Substitutions in a minibinder against 7,8-dihydroneopterin aldolase

The target is 7,8-dihydroneopterin aldolase from Gammaproteobacteria.

Target sequence: MDRVRIEELAVEVVIGVYDWEREQTQPLLLDLWLETDFSAAFASDALEDALNYADIAERVRAFCEASRYQLLETLAGAVLRLLLEQYNASRAGVRIRKPRAIAPAMAVIECERGRDFLE

Starting binder sequence: SENEEKLRVALEVFPALNFAEMALERGNEKAIKKILEFVKERKGELPPRLQKAAEKLFEAAEKGEIKEALEEFMRVIEEEIERYRRIVAEENQ

All structures and effects on binding described here are computed predictions, not laboratory measurements.

Round 1 puts tyrosine in place of the binder's Pro15, in helix 1, and predicted binding is essentially unchanged. Proline only grazes target Trp20, Arg100 and Ala101. Tyrosine rests against these and target Tyr18 and Glu21, and hydrogen bonds to target Glu21, Gln26 and Lys98. The contacts do not explain the lack of a gain, and the starting design remains the running best.

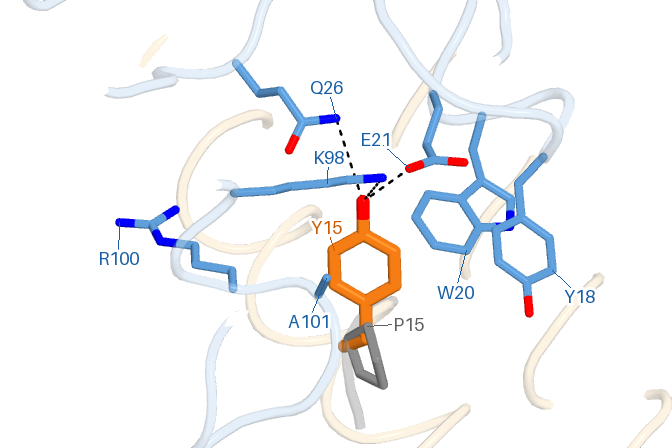
Tyrosine (orange) in place of Pro15 (gray), with target Tyr18, Trp20, Glu21, Gln26 and Lys98 among the residues in blue. Throughout, dashed lines are the polar contacts of just the one model drawn; the description keeps to bonds found in a majority of the models.

Round 2 pairs tyrosine in place of Pro15 with leucine in place of Arg85, in helix 4. Predicted binding is improved. Tyrosine makes much the same contacts as in round 1, and binder Arg26 gains a hydrogen bond to target Gln24. Leucine is the only difference between the rounds, yet neither residue at 85 steadily touches the target, so its effect may be indirect. Both substitutions are carried forward.

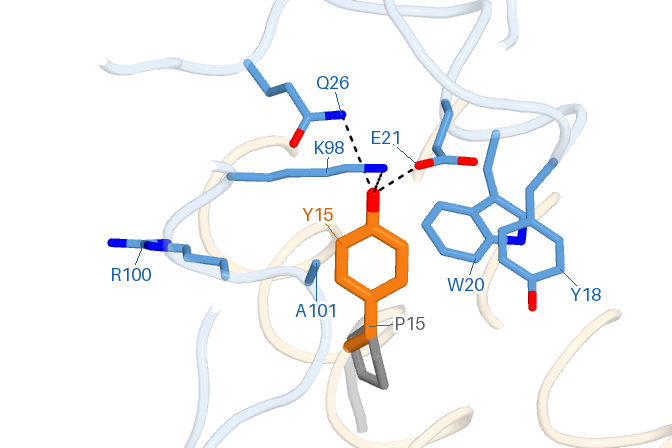
Tyrosine in place of Pro15, with target Tyr18, Trp20, Glu21, Gln26 and Lys98.

In round 3, tyrosine in place of Phe19 (helix 1) and histidine in place of Lys30 (helix 2) greatly reduce predicted binding. Position 19 trades a backbone hydrogen bond with target Gln24 for a bond to target Gln26, which binder Tyr15 loses. Histidine still touches target Glu23 but lacks lysine's salt bridge. Either change could be responsible.

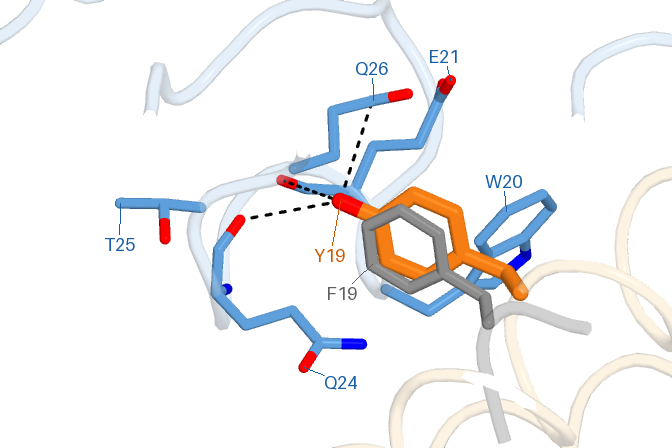
Tyrosine in place of Phe19, with target Trp20, Glu21, Gln24 and Gln26.

Round 4 tries isoleucine in place of Phe38, in helix 2, and predicted binding is sharply reduced. Phenylalanine lies against target Tyr18 and Trp20, whereas the variant cannot be placed reliably on the target. A shorter, branched side chain probably cannot replace a flat ring against these aromatic residues.

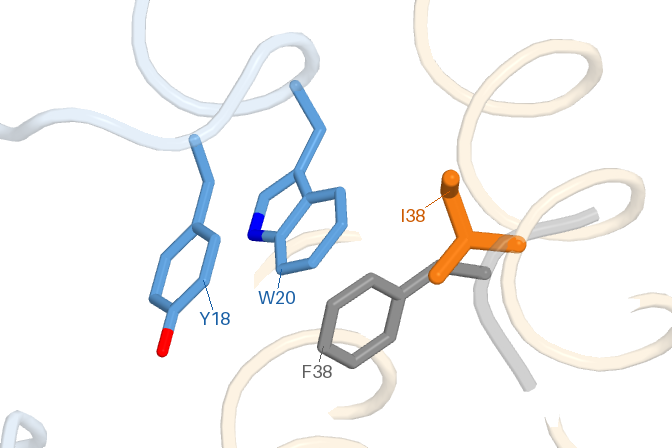
Isoleucine in place of Phe38, with target Tyr18 and Trp20.

With serine in place of Ile35 in helix 2, round 5 shows reduced predicted binding. Isoleucine sits against target Trp20, which serine hardly reaches, and binder Tyr15 also fits less closely against target Lys98. The small polar side chain likely leaves the tryptophan less well covered.

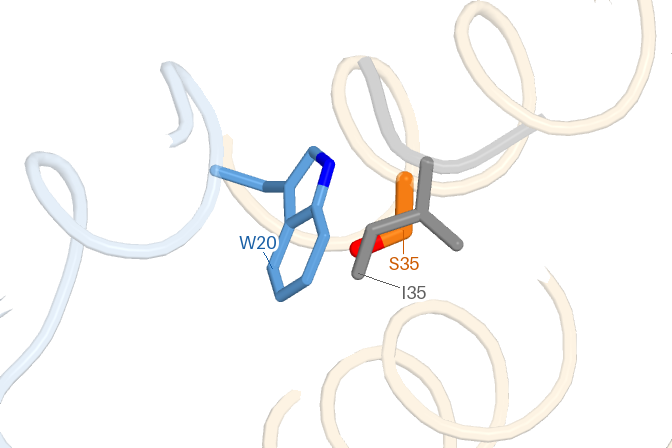
Serine in place of Ile35, with target Trp20.

Round 6 combines isoleucine in place of Leu11, in helix 1, with tyrosine in place of Ile35. Predicted binding is greatly reduced. In the running best, Leu11 just brushes target Ala103 and Pro104 while Ile35 meets target Trp20; the variant has no dependable binding position. Tyrosine may crowd the tryptophan, though its effect is not isolated.

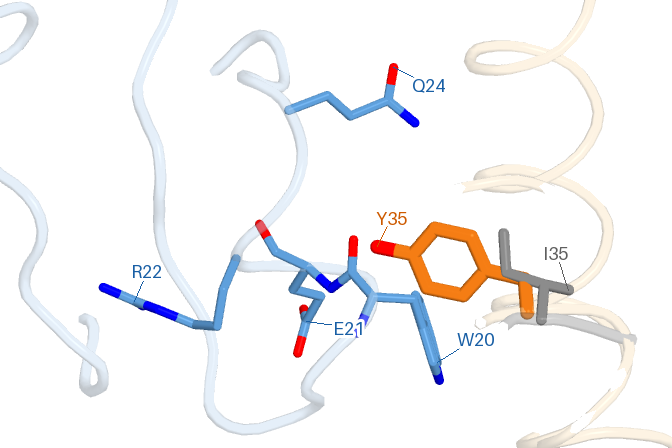
Tyrosine in place of Ile35, overlaid on the earlier design's pose, with target Trp20, Glu21, Arg22 and Gln24.

Round 7 puts phenylalanine in place of Ile35 and leucine in place of Phe38, and predicted binding is strongly reduced. Both original residues touch target Trp20, and after the change the arrangement of the complex is uncertain. Both replacements are hydrophobic, which suggests that shape matters here as well.

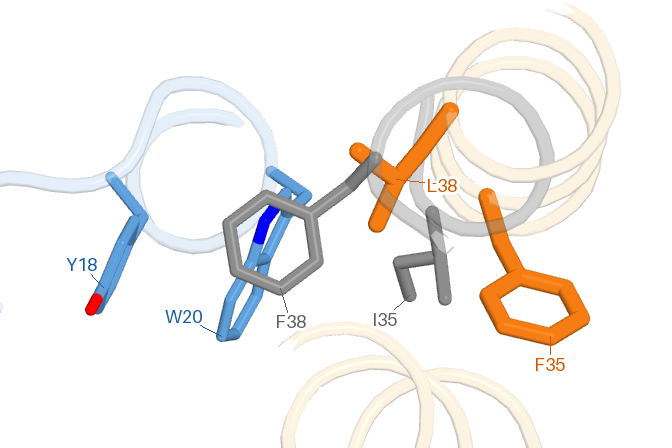
Leucine in place of Phe38 and phenylalanine in place of Ile35, with target Tyr18 and Trp20.

Serine in place of Lys30 and tryptophan in place of Lys34, both in helix 2, leave predicted binding greatly reduced in round 8. Each lysine forms a salt bridge with target Glu23. Serine scarcely meets that residue, and tryptophan keeps only the contact with target Asp19. Binder Glu12 also loses hold of target Tyr18. Removing positive charge beside this acidic patch is a plausible cause.

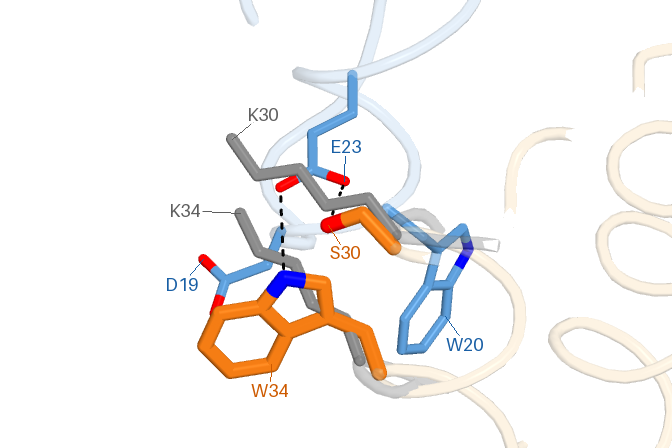
Tryptophan in place of Lys34 and serine in place of Lys30, with target Asp19, Trp20 and Glu23.

Round 9 has phenylalanine in place of Tyr15 and threonine in place of Lys34. Predicted binding is reduced. Phenylalanine keeps most ring contacts but, lacking the hydroxyl, loses the hydrogen bonds to target Glu21, Gln26 and Lys98. Threonine offers target Glu23 a hydrogen bond instead of a salt bridge. The polar losses at either site may account for the result.

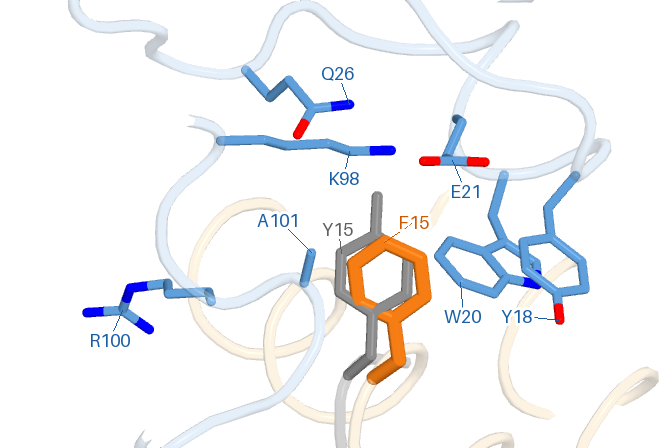
Phenylalanine in place of Tyr15, with target Tyr18, Trp20, Glu21, Gln26 and Lys98.

In round 10, aspartate in place of Leu11 and methionine in place of Ala16, both in helix 1, sharply reduce predicted binding. Aspartate finds no lasting partner, while methionine touches target Trp20 as alanine does. Binder Tyr15 loses its bond to target Gln26, and binder Lys34 its salt bridge to target Glu23, perhaps because added bulk at 16 shifts the interface.

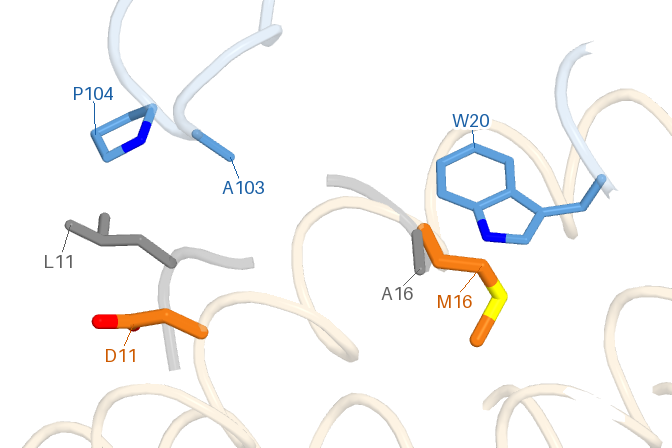
Methionine in place of Ala16 and aspartate in place of Leu11, with target Trp20, Ala103 and Pro104.

Round 11 introduces arginine in place of Phe19 and histidine in place of Met22, in helix 1. Predicted binding is greatly reduced. Phenylalanine lies across target Trp20, Glu21, Gln24 and Gln26, and methionine skims the target around Gln26. The variant yields no reliable complex, so its contacts cannot supply a reason.

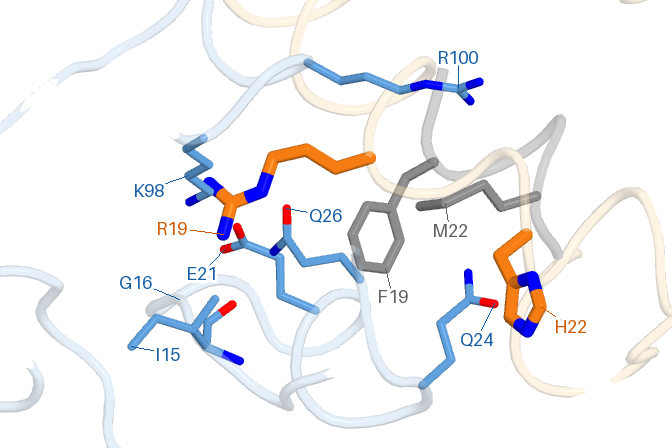
Arginine in place of Phe19 and histidine in place of Met22, overlaid on the earlier design's pose, with target Glu21, Gln24, Gln26, Lys98 and Arg100.

Round 12 tries glycine in place of Phe19, and predicted binding is improved. The ring's contacts disappear, leaving only the backbone hydrogen bond with target Gln24, so contacts alone do not explain the gain. Binder Tyr15 reaches several of the same target residues and may settle more easily without a bulky neighbor. Gly19 joins the running best.

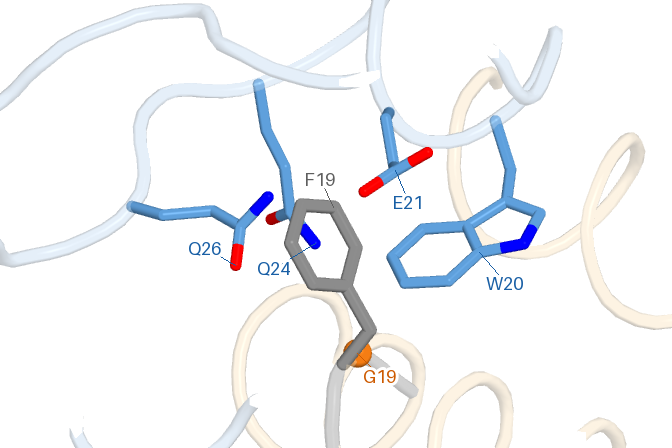
Glycine in place of Phe19, with target Trp20, Glu21, Gln24 and Gln26.

With phenylalanine in place of Ala16 and glutamate in place of Asn18 in helix 1, round 13 shows strongly reduced predicted binding. Glutamate turns a faint contact with target Arg100 into a salt bridge. The new ring meets target Tyr18 and Trp20, but binder Phe38 loses both, suggesting that a large residue at 16 displaces it.

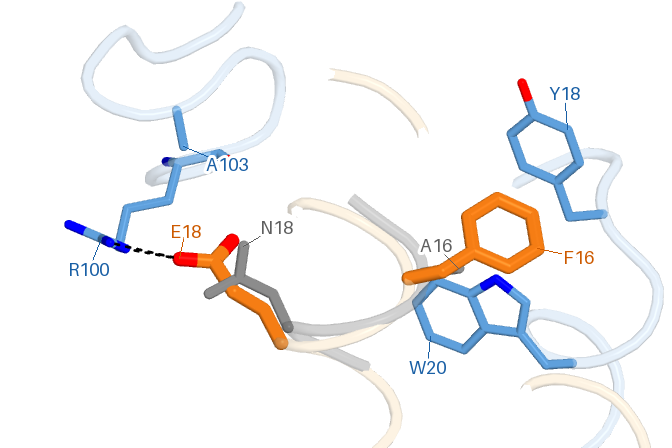
Phenylalanine in place of Ala16 and glutamate in place of Asn18, with target Tyr18, Trp20, Arg100 and Ala103.

Round 14 puts arginine in place of Tyr15 and histidine in place of Gly19. Predicted binding is reduced. Tyrosine's network gives way to a hydrogen bond with target Tyr18. Histidine keeps the backbone bond to target Gln24 and adds contact with target Trp20 and Gln26, which apparently does not compensate.

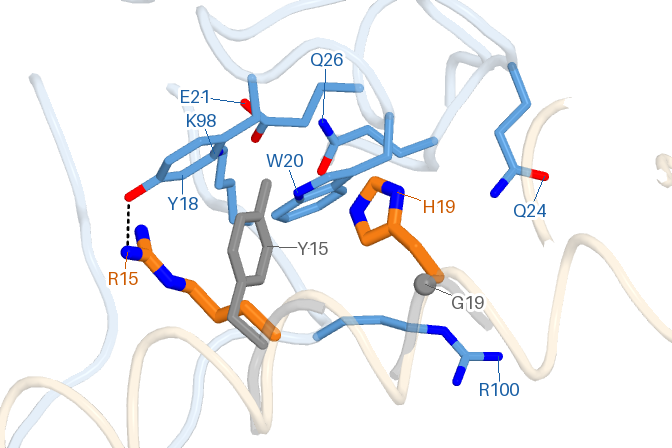
Arginine in place of Tyr15 and histidine in place of Gly19, with target Tyr18, Trp20, Gln24 and Gln26.

Glutamate in place of Tyr15 and tyrosine in place of Phe38 greatly reduce predicted binding in round 15. Glutamate forms a salt bridge with target Lys98 but gives up most of tyrosine's contacts and sits near target Glu21, where like charges probably repel. Binder Glu12 also parts from target Tyr18. The ring at 38 keeps its partners, though a cost from its hydroxyl cannot be excluded.

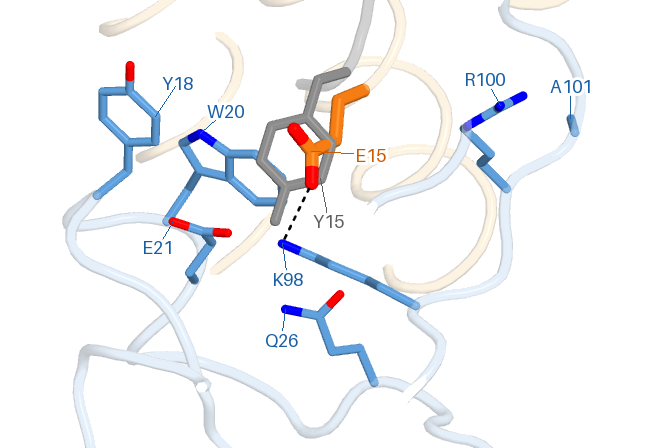
Glutamate in place of Tyr15, with target Tyr18, Trp20, Glu21 and Lys98.

Round 16 pairs asparagine in place of Arg26, in helix 1, with arginine in place of Lys34, and predicted binding is reduced. Arg26 forms a salt bridge with target Glu12 and hydrogen bonds to target Gln24 and the Thr25 backbone; the shorter, neutral asparagine keeps none of these. Arginine at 34 loses target Asp19 but retains the salt bridge to target Glu23, making position 26 the likelier cause.

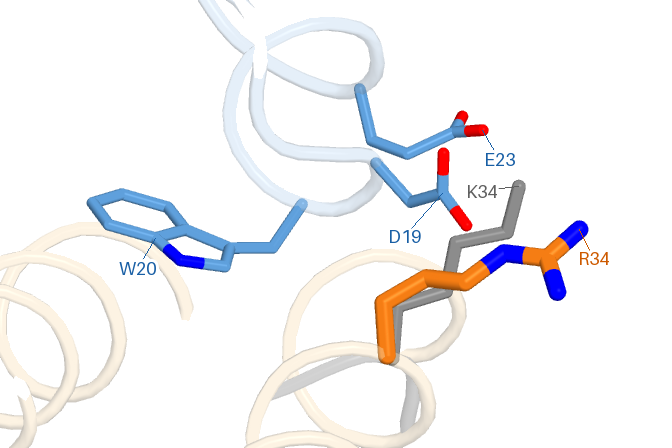
Arginine in place of Lys34, with target Asp19, Trp20 and Glu23.

In round 17, proline in place of Tyr15 and phenylalanine in place of Ile35 leave predicted binding sharply reduced. The binder's placement becomes uncertain. Removing tyrosine's hydrogen bonds and adding bulk beside target Trp20 could both contribute.

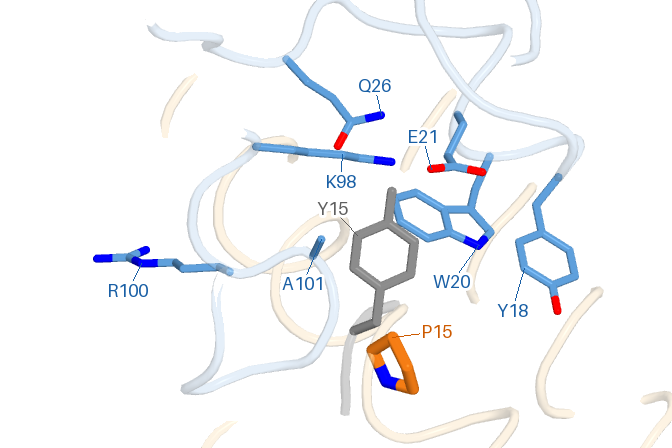
Proline in place of Tyr15, with target Tyr18, Trp20, Glu21, Gln26 and Lys98.

Round 18 brings glutamine in place of Leu11 and tyrosine in place of Asn18. Predicted binding is improved. Where leucine has no lasting contact, glutamine hydrogen bonds to the backbone of target Ala103. The binder's new Tyr18 lies against target Arg100, plausibly a favorable pairing of ring and positive charge. Binder Met22 and Leu85 also settle against target Gln26 and Pro104, respectively. Neither substitution can be credited alone, and both are kept.

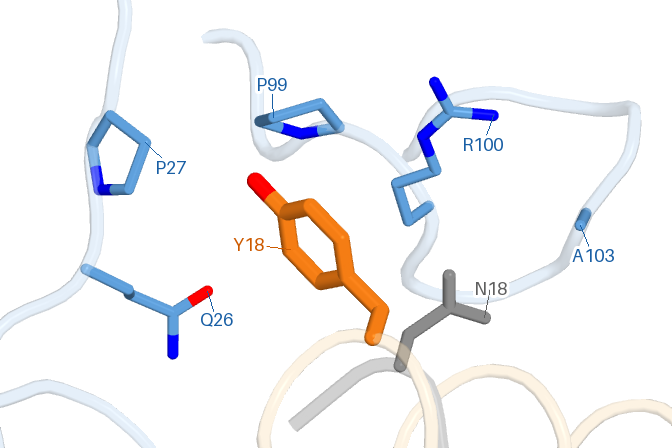
Tyrosine in place of Asn18, with target Gln26, Pro99, Arg100 and Ala103.

Round 19 puts proline in place of Tyr15 and phenylalanine in place of Gly19, and predicted binding is greatly reduced. Phenylalanine regains its original contacts, but proline only grazes the target, and the new contacts of binder Met22 and Leu85 vanish. The result suggests that Tyr15 and Gly19 matter as a pair, even with the other substitutions present.

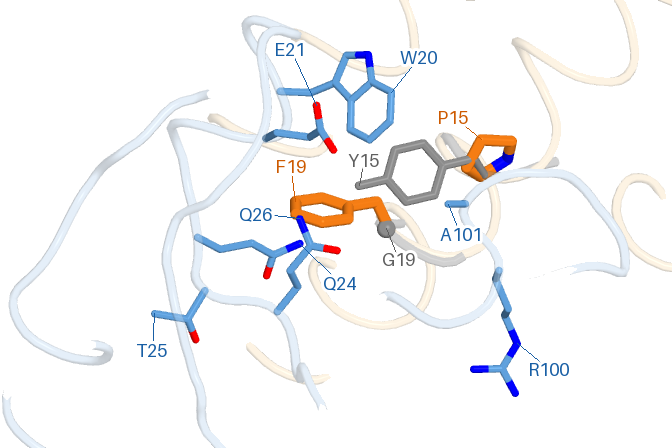
Proline in place of Tyr15 and phenylalanine in place of Gly19, with target Trp20, Glu21, Gln24, Gln26 and Arg100.

The best design overall comes from round 18 and carries Gln11, Tyr15, Tyr18, Gly19 and Leu85. Its predicted binding is greatly improved over the start, and its interface is modelled with confidence.

Final binder sequence: SENEEKLRVAQEVFYALYGAEMALERGNEKAIKKILEFVKERKGELPPRLQKAAEKLFEAAEKGEIKEALEEFMRVIEEEIERYLRIVAEENQ

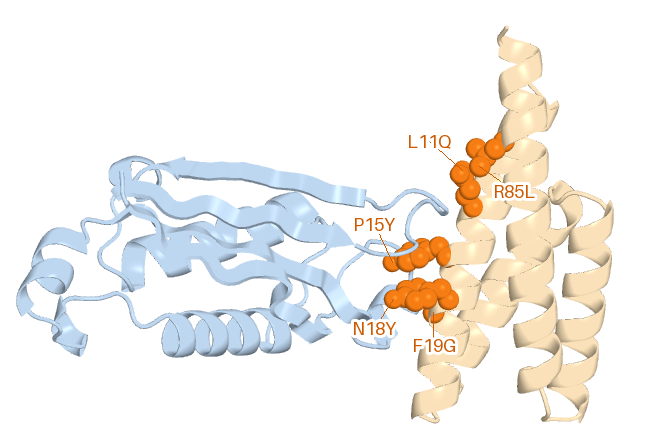
The final complex, with the target in pale blue, the binder in pale orange and side chains that differ from the start as orange spheres.

The predictions favor a binder that fits closely around target Tyr18 and Trp20, using a small alanine at 16, a branched isoleucine at 35 and a phenylalanine ring at 38. They favor tyrosine at binder position 15, which combines ring contacts with hydrogen bonds to target Glu21, Gln26 and Lys98, alongside glycine at 19. Long, positive side chains suit binder position 26, facing target Glu12, and positions 30 and 34, facing target Glu23. Glutamine at 11 and tyrosine at 18 are favored together along the target loop from Arg100 to Pro104, which binder Leu85 also reaches.

The predictions argue against serine at 35 and isoleucine at 38. On the less certain evidence of paired substitutions, they also disfavor bulk at 16, aromatic rings at 35, charge at 15 and the loss of the salt bridges to target Glu12 and Glu23.